# Mutations in an antibody Fv directed at a MoaD/ThiS family protein

The starting design is an antibody Fv modelled against a MoaD/ThiS family protein from Actinomycetota.

Target sequence: MRVEIKPLYPLNKRVEGGWREFPEGSTPREILEALGFSPPEIREMRVAVDGALVDMDLPVNEGTTLVLMATLAGG

Starting design: VH: EVQLQQSGPELVRPGASMKISCKASGYTFTKYAMNWVKQSHGKNLEWIGLILPRNGAASYNQKFKGKATLTVDKSSSTAYMELLSLTSEDSAVYYCARFTITFDDNSLEEYWGQGTTLTVSS VL: QAVVTQESALTTSPGETVTLTCRSSTGAESGLNFANWVQEKPDHLFTGLIGGTSNRLPGVPARFSGSLIGDKAALTITGAQTEDEAIYFCALIGPSPQVFGGGTKLTVL

This is the structural model for those sequences.
């Protein structure tokens, strides 16, 4: 399954954007884990699919663009 | 032109289930999440959930888990919301809406259905 | 869960400037903090006005503008017109599902 990873600032400094391969039916949580994010880090992140913020456990499919956002903890 | 055409108003008895339809036109149905919103008479709008027409996966506001079920029919570009075990508290106007966040400029596009009035009475 | 607070009603006159506000009970402790404004006219007609706090959506008259004032999002109508009589909802988009305010009924007399 090909998913386009689109990290927003500041995550674009940690993860290079682009198309990557993941197991069919992967969730955003599983994708983020495969990209090297830990569970505490994922708690401080948000993801968007098809123009909407989505749950970390909502399965995605072939050709999805996954937008990655860090929460701005502390303000 | 983006249009969301909802099914007509419904009068139902407590304990019944009912399904609202939302037919999309003017855009590629499978590219955008479809949202559902409840408007109680003169009260705040409540987000019910969304569905990805691409794969049929749905996400729900915790308040509506077990109350609402979202589905899609890609062949007819139609989204559905089924409401279960209806009570008078479910009497409201329900909307489908396409809320699209454009992350390049942090803007939102909003397209709303005309609303479906549900009245639950004995 | 966040509560979004708006004025319940405001009255203005044609040609006047009026500002509607929108405030979250939880503040901006995480996520993308931007407000969206939508207008509801009779027969449940919803029209998006402002996205991303300040971005006027296509086709929206220039008299509508969005901003931040302190910890509040604001919708300003500069030179209000009689057709602006409507209910205006603020929606905050952040770390959780979209949260709507209770709406402000704007009367233009």
């Amino acid at each position: 399954m090909r998913v386009e990873i689109k990290p927003l600032y500041p995550l674009n400094k940690r993860v290079e954007g682009g198309w990557r391969e993941f197991p069919e039916g992967s969730t955003p949580r599983e994708i983020l884990e495969a990209l090297g994010f830990s569970p505490p880090e994922i708690r401080e992140m948000r993801v968007a699919v098809d123009g909407a913020l989505v749950d970390m456990d909502l399965p995605v499919n072939e050709g999805t663009t996954l937008v990655l956002m860090a929460t701005l903890a502390g303000g | 032109e983006v249009q969301l055409q909802q099914s007509g108003p419904e009068l139902v008895r407590p304990g019944a289930s009912m399904k609202i339809s939302c037919k999309a036109s003017g855009y590629t149905f499978t590219k955008y999440a479809m949202n559902w919103v409840k408007q109680s008479h003169g009260k705040n709008l409540e987000w019910i959930g969304l569905i990805l027409p691409r794969n049929g996966a749905a996400s729900y506001n915790q308040k509506f888990k077990g109350k609402a079920t979202l589905t899609v029919d890609k062949s007819s570009s139609t989204a559905y919301m089924e409401l279960l075990s209806l009570t008078s508290e479910d009497s409201a106007v329900y909307y489908c809406a396409r809320f699209t966040i454009t992350f390049d400029d942090n803007s939102l596009e909003e397209y709303w259905g005309q609303g479906t009035t549900l009245t639950v009475s004995s | 869960q966040a509560v979004v607070t708006q004025e319940s009603a405001l009255t203005t006159s044609p040609g006047e400037t009026v500002t509607l506000t929108c405030r979250s009970s939880t503040g901006a402790e995480s996520g993308l903090n931007f407000a969206n404004w939508v207008q509801e006219k009779p027969d449940h007609l919803f029209t998006g006005l402002i996205g991303g706090t300040s971005n006027r959506l296509p086709g929206v008259p220039a008299r509508f503008s969005g901003s931040l004032i302190g910890d509040k999002a604001a919708l300003t109508i500069t030179g209000a017109q009689t057709e602006d009589e409507a209910i205006y909802f603020c929606a905050l988009i952040g770390p959780s599902p979209q949260v709507f305010g209770g709406g402000t009924k704007l009367t233009v007399l």

All structures and binding effects described here are predicted by computation, not measured. Residues are numbered sequentially along each chain; H: and L: mark the antibody's heavy and light chains, and unprefixed residues belong to the target.

The heavy chain holds a target loop through main-chain hydrogen bonds from H:Ala33 to Asp50 and from H:Ile101 to Gly51. In CDR-H2, H:Leu52 rests against Val49 and Leu58, H:Arg54 forms a salt bridge with Asp50, and H:Asn55 and H:Ser59 add hydrogen bonds. In CDR-H3, H:Phe103 covers a hydrophobic patch of Leu8, Ala48, Val67 and Met69, while H:Asp104 pairs with Lys6. The light chain sets L:Ile93 against Leu53 and L:Pro95 against Arg46.

## H:F103R/L:P95R

The mutant H:F103R/L:P95R ranks lower than the starting design, which remains the current lead. H:Arg103 abandons the hydrophobic patch and only grazes Lys6. L:Arg95 gains a salt bridge with Glu44 but brings its positive charge close to Arg46. Either the lost packing or the repulsion could outweigh the new ion pair.

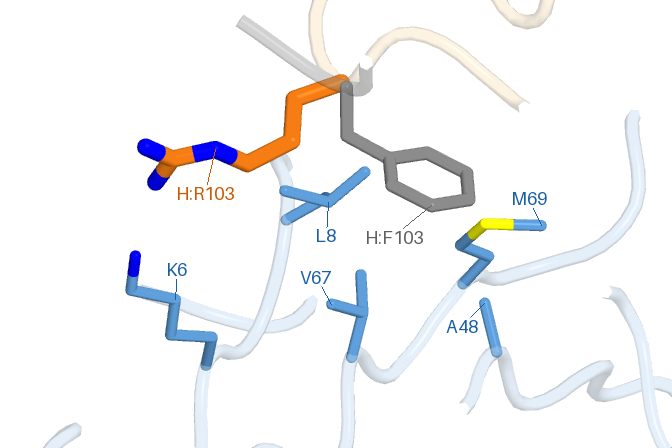
H:F103R near Lys6, Leu8, Val67 and Met69, with the old side chain gray, the new one orange and target residues blue. Here and below, any dashes link polar atoms that lie close in one sampled model; the discussion ignores those that don't recur across predictions.

## H:A33S/L:G31N

H:A33S/L:G31N is predicted to be tolerated, without gain, and is not kept. H:Ser33 retains the bond to Asp50, as expected of a main-chain interaction, and neither L:Gly31 nor L:Asn31 engages the target consistently. Elsewhere, Leu53 gains contact with H:Phe103 and L:Pro95, while H:Phe103 leaves Val67.

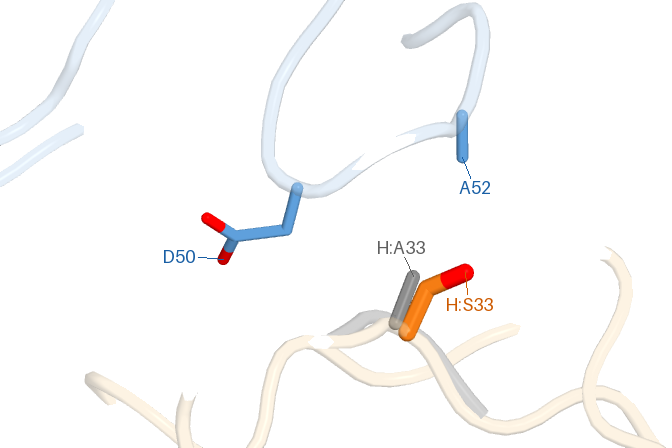
H:A33S beside Asp50 and Ala52.

## H:L52F/L:S30Y

H:L52F/L:S30Y scores far below the current lead. H:Phe52 adds Ala52 and Val54 to the leucine's contacts, but H:Ala33 loses its bond to Asp50 and H:Asn55 no longer lies against Asn61. L:Tyr30 gives up the serine's marginal contact with Arg46. The larger ring at H:52 may displace the target loop, gaining surface at the cost of hydrogen bonding.

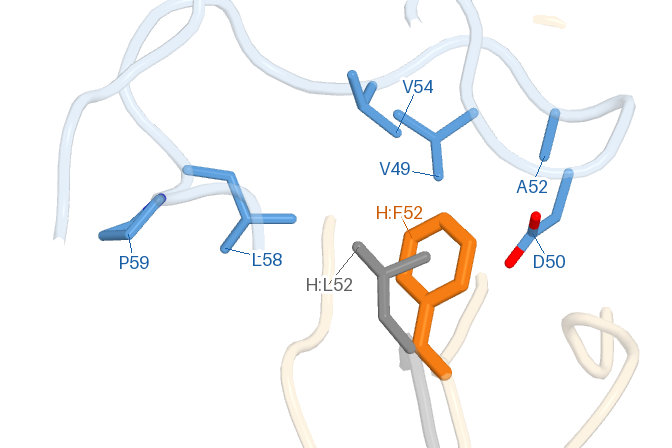
H:L52F with Val49, Ala52, Val54 and Leu58.

## H:R54E/L:G94I

The predicted effect of H:R54E/L:G94I is negative. H:Glu54 lies against Asn61, and the salt bridge to Asp50 is gone. L:Ile94 merely exchanges a faint contact with Leu53 for one with Arg46, so charge reversal near an acidic residue seems the likelier cause.

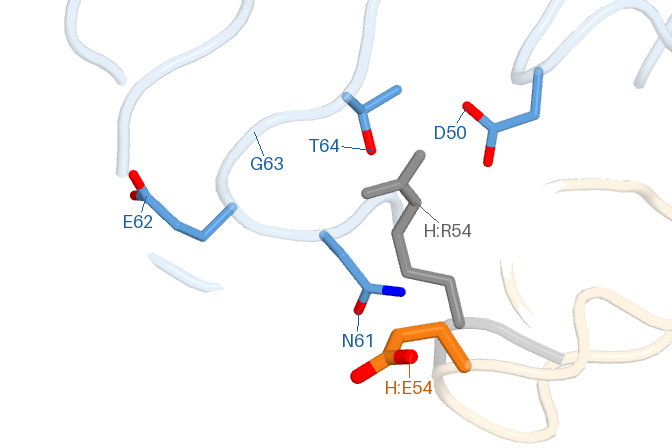
H:R54E near Asp50, Asn61 and Glu62.

## H:R54W/L:P95Y

H:R54W/L:P95Y is predicted to be severely damaging. The mutant cannot be placed reliably on the target, so its contacts are unknown. Tryptophan cannot reproduce the ion pair with Asp50, and tyrosine may be too large for the proline's place beside Arg46.

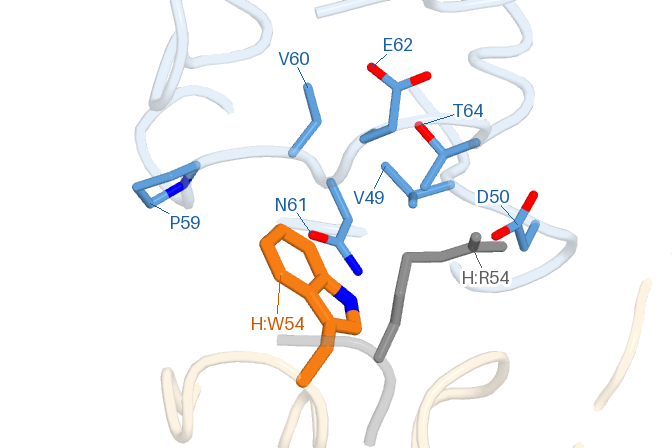
H:R54W with Asp50, Asn61 and Thr64.

## H:A33G/H:T100S

H:A33G/H:T100S ranks higher and becomes the current lead. H:Gly33 keeps the main-chain bond to Asp50, H:Ser100 skims Gly51 as threonine does, and H:Leu50 now meets Ala52. Each mutation removes a methyl group near the target loop, which may let it settle closer, although their contributions cannot be separated.

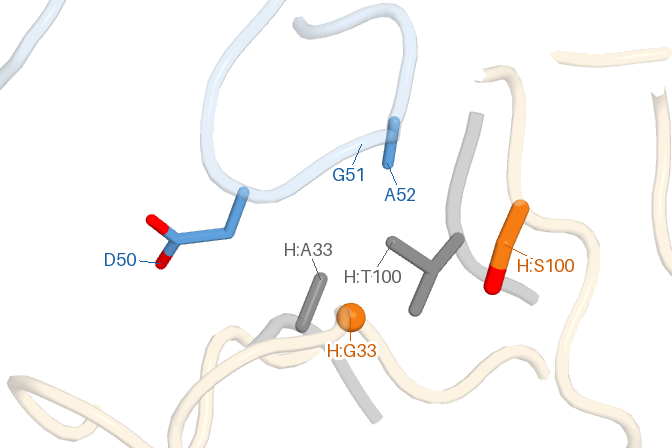
H:A33G/H:T100S around Asp50, Gly51 and Ala52.

## L:P95G/L:S96P

L:P95G/L:S96P scores about level with the current lead and is not carried forward. L:Gly95 remains marginal to the interface, whereas L:Pro96 reaches Leu53, Val54 and Asp55 from a position that previously lacks lasting contact. L:Ile93 meanwhile loses Leu53, so the gain and loss plausibly cancel.

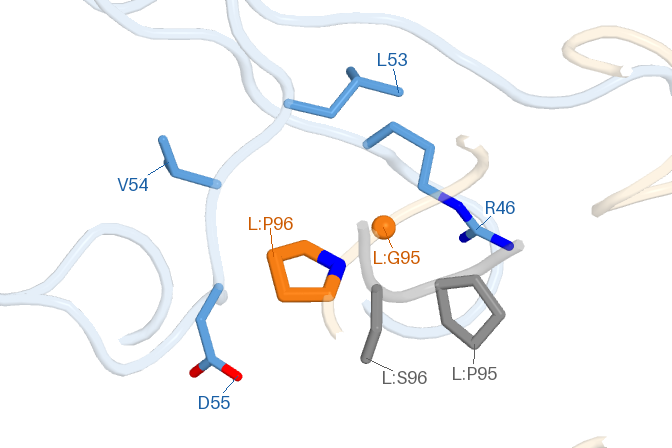
L:P95G/L:S96P with Arg46, Leu53, Val54 and Asp55.

## H:L52F/L:G94F

For H:L52F/L:G94F, the predicted effect is strongly negative. H:Phe52 spreads from Val49 onto Asp50 and Val54, while nearby H:Arg54 loses its hydrogen bonds to Asn61 and Thr64. L:Phe94 forfeits the glycine's main-chain bond to Arg46, and L:Phe34 parts from Met69. Added bulk appears to disturb neighbouring interactions, possibly in both chains.

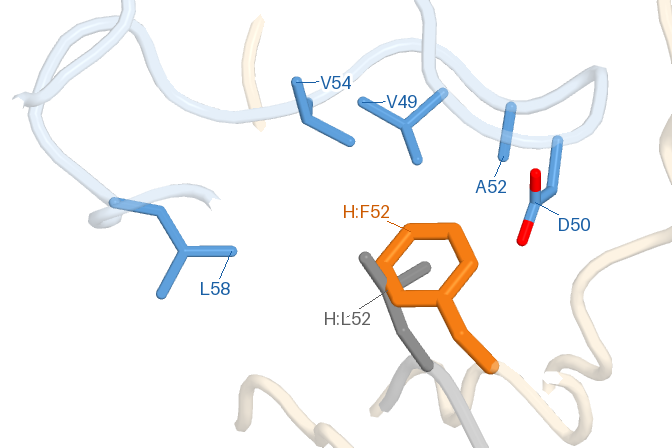
H:L52F among Val49, Asp50 and Val54.

## H:N55D/H:F103Y

H:N55D/H:F103Y is predicted to be advantageous, and both mutations enter the current lead. H:Asp55 preserves the asparagine's hydrogen bond and packing with Asn61, and H:Tyr103 covers Leu8, Ala48 and Val67 as phenylalanine does. H:Arg54 loses its bond to Asn61. Both replacements largely conserve shape, but the contacts do not explain the improvement.

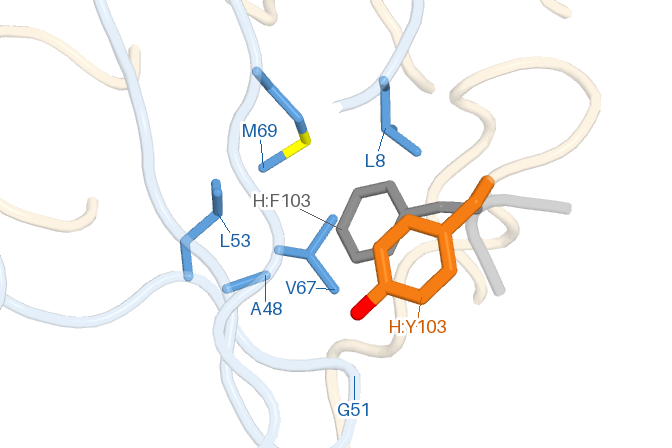
H:F103Y with Leu8, Ala48, Val67 and Met69.

## H:F99T/L:P95Q

H:F99T/L:P95Q ranks far lower than the current lead and yields no dependable model of the complex. Before mutation, H:Phe99 only brushes Gly51 and Ala52, and L:Pro95 only brushes Arg46. Because glycine is tolerated at L:95 alongside L:S96P, a role for H:Phe99 in supporting CDR-H3 is plausible, though glutamine may itself fit poorly.

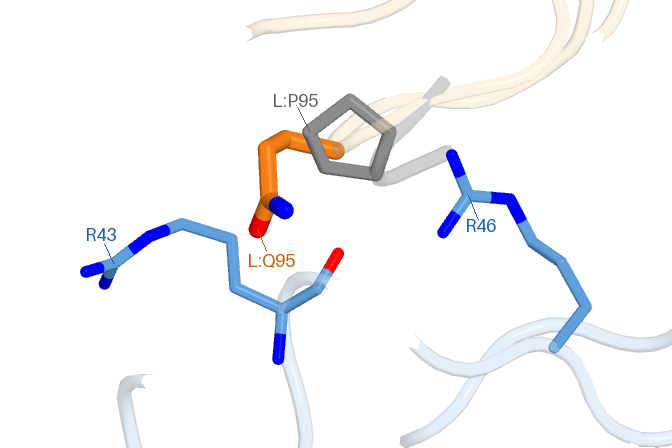
L:P95Q near Arg43 and Arg46, superimposed on the earlier design's pose.

## H:Y32K/H:G33R

The mutant H:Y32K/H:G33R scores far below the current lead, and its position on the target is uncertain. In the lead, H:Tyr32 has little contact with Asp50, whereas H:Gly33 bonds to its main chain. Glycine, alanine and serine all support that bond; arginine probably lacks room, although losing the neighbouring tyrosine may also matter.

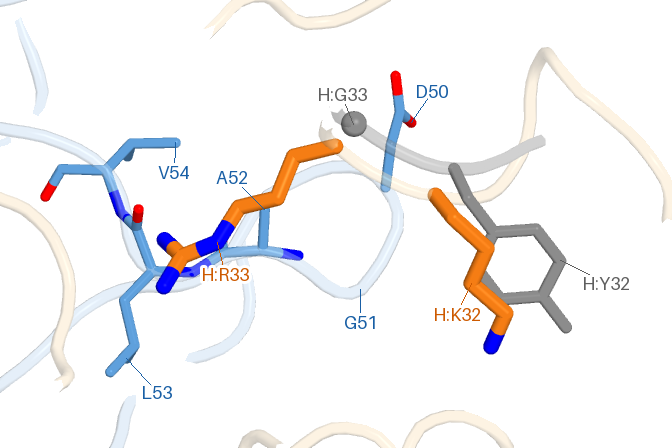
H:Y32K/H:G33R overlaid on the earlier pose, beside the target segment from Asp50 to Val54.

## H:L52F/H:I101T

H:L52F/H:I101T has a large negative predicted effect, with no trustworthy geometry to inspect. Threonine could in principle keep the main-chain bond of H:Ile101 to Gly51, but offers Leu53 less hydrophobic surface. H:L52F has now accompanied a steep fall with three different partners, which implicates the ring beside Val49 without isolating it.

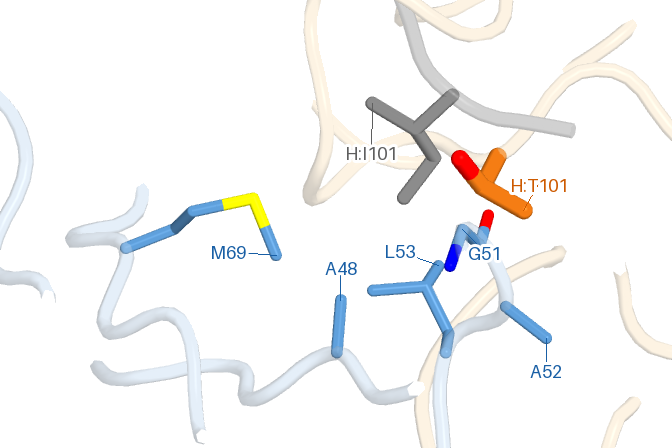
H:I101T placed on the earlier pose, near Gly51, Leu53 and Met69.

## H:R54L/H:Y103Q

H:R54L/H:Y103Q is predicted to be highly damaging, and no well-defined complex emerges. Leucine can supply neither the arginine's salt bridge to Asp50 nor its hydrogen bond to Thr64. Glutamine puts a flexible polar group where a ring covers Leu8, Ala48 and Val67. Either loss could be responsible.

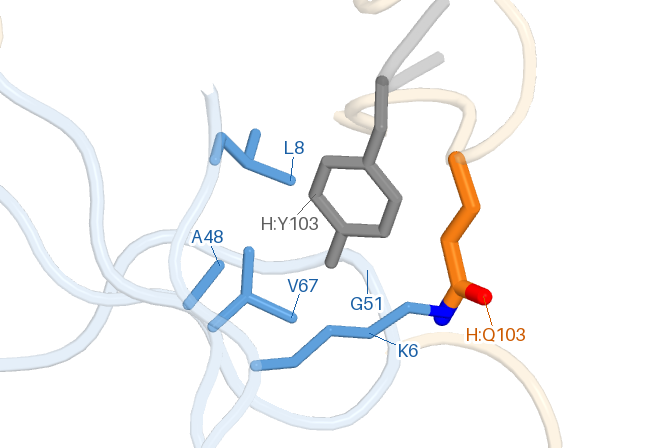
H:Y103Q superimposed on the earlier pose, with Leu8, Ala48 and Val67.

## H:S59H/L:L32V

H:S59H/L:L32V ranks lower than the current lead. H:His59 lies against Leu58 just as serine does, and L:32 has no persistent contact with either side chain. H:Asp55, however, stops packing against Asn61, which may reflect a shift of CDR-H2 around the larger histidine.

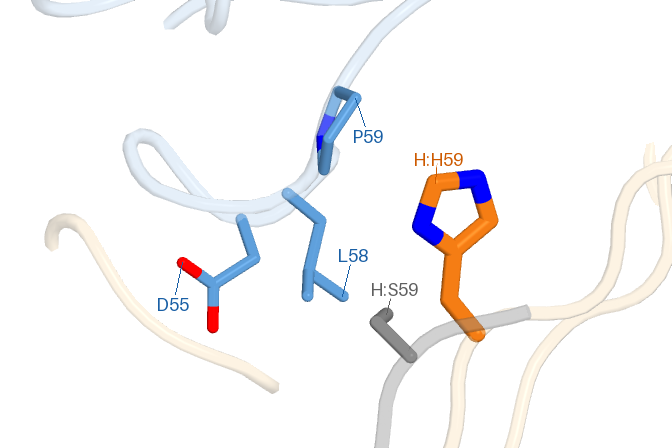
H:S59H beside the target's Asp55, Leu58 and Pro59.

## H:S100T/L:I93T

H:S100T/L:I93T scores above the current lead and replaces it. H:Thr100 restores the starting residue and still only skims Gly51. L:Thr93 trades the isoleucine's contact with Leu53 for packing against Arg46, with hydrogen bonds from both main chain and side chain. L:Asn33 also reaches Thr71 and bonds to the backbone of Leu72. A small hydroxyl-bearing residue suits the arginine's polar end, so the light-chain mutation is a plausible source of the gain, though it is not tested alone.

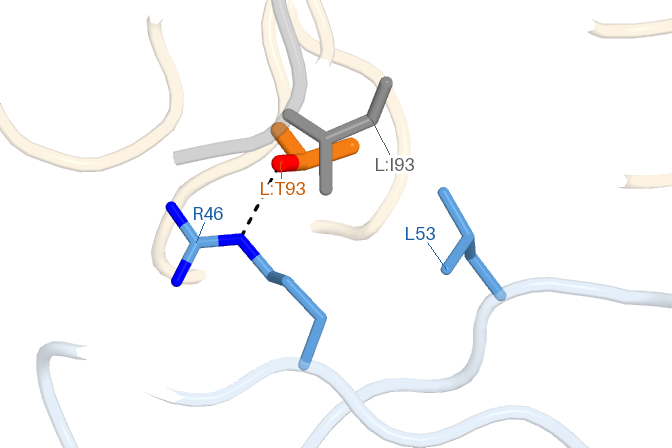
L:I93T with Arg46 and Leu53.

## H:L52W/H:Y103F

H:L52W/H:Y103F ranks much lower than the current lead, and its arrangement on the target is unresolved. Phenylalanine at H:103 already covers the hydrophobic patch in earlier designs, so that reversion seems unlikely to explain so large a fall. Suspicion rests on tryptophan, which needs much more room than leucine beside Val49.

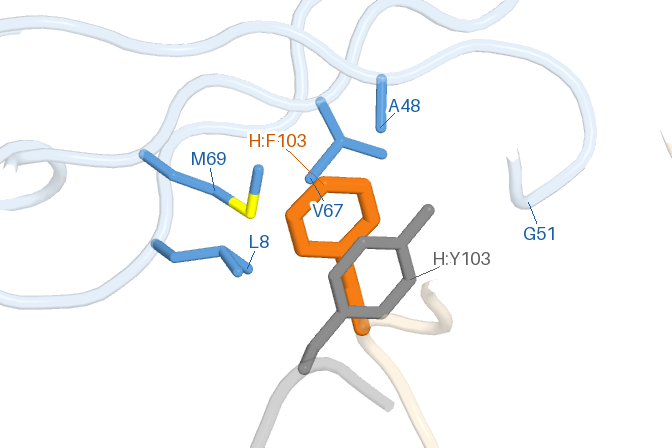
H:Y103F overlaid on the earlier pose, with Leu8, Ala48, Val67 and Met69.

## The final design: H:A33G/H:N55D/H:F103Y/L:I93T

The best design overall is the lead produced by H:S100T/L:I93T. It ranks far higher than the starting design, and its interface is predicted with confidence.

Final design: VH: EVQLQQSGPELVRPGASMKISCKASGYTFTKYGMNWVKQSHGKNLEWIGLILPRDGAASYNQKFKGKATLTVDKSSSTAYMELLSLTSEDSAVYYCARFTITYDDNSLEEYWGQGTTLTVSS VL: QAVVTQESALTTSPGETVTLTCRSSTGAESGLNFANWVQEKPDHLFTGLIGGTSNRLPGVPARFSGSLIGDKAALTITGAQTEDEAIYFCALTGPSPQVFGGGTKLTVL

The heavy chain retains its hold on Asp50, Gly51 and the hydrophobic patch, while the light chain participates more broadly than at the start. L:Ser30 bonds to Arg46 and the backbone of Arg43, L:Asn33 meets Thr71 and Leu72, L:Phe34 lies across Arg46, Leu53, Met69 and Thr71, and L:Pro97 rests along Leu53 to Asp55. None of these light-chain residues is mutated, so much of the added interface arises indirectly.

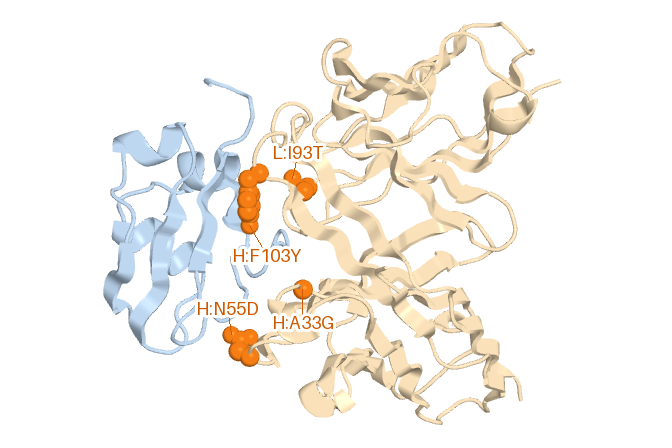
The whole final complex, with the target pale blue, the Fv pale orange and side chains that differ from the start as orange spheres.

## What the target asks of a binder

The predictions favor a close fit to the loop around Asp50 and Gly51, secured by main-chain bonds from H:33 and H:Ile101. H:33 suits a small residue, with glycine in the best design, and H:100 accommodates serine or threonine. Around this core they favor leucine at H:52 against Val49, arginine at H:54 for Asp50 and Thr64, and a short hydrogen-bonding residue at H:55 for Asn61. The hydrophobic patch suits an aromatic ring at H:103, preferably tyrosine in combination with H:Asp55. On the light chain, small polar partners for Arg46 are favored, as with L:Thr93 and L:Ser30.

The predictions disfavor aromatic bulk at H:52, replacement of H:Arg54, and arginine or glutamine at H:103. Arginine at H:33, histidine at H:59, loss of H:Phe99 and long side chains at L:95 also warrant caution. Since every mutant carries paired mutations, these preferences remain inferences. Across them, extra contacts from a larger side chain bring no predicted benefit when the existing hydrogen bonds to the target give way.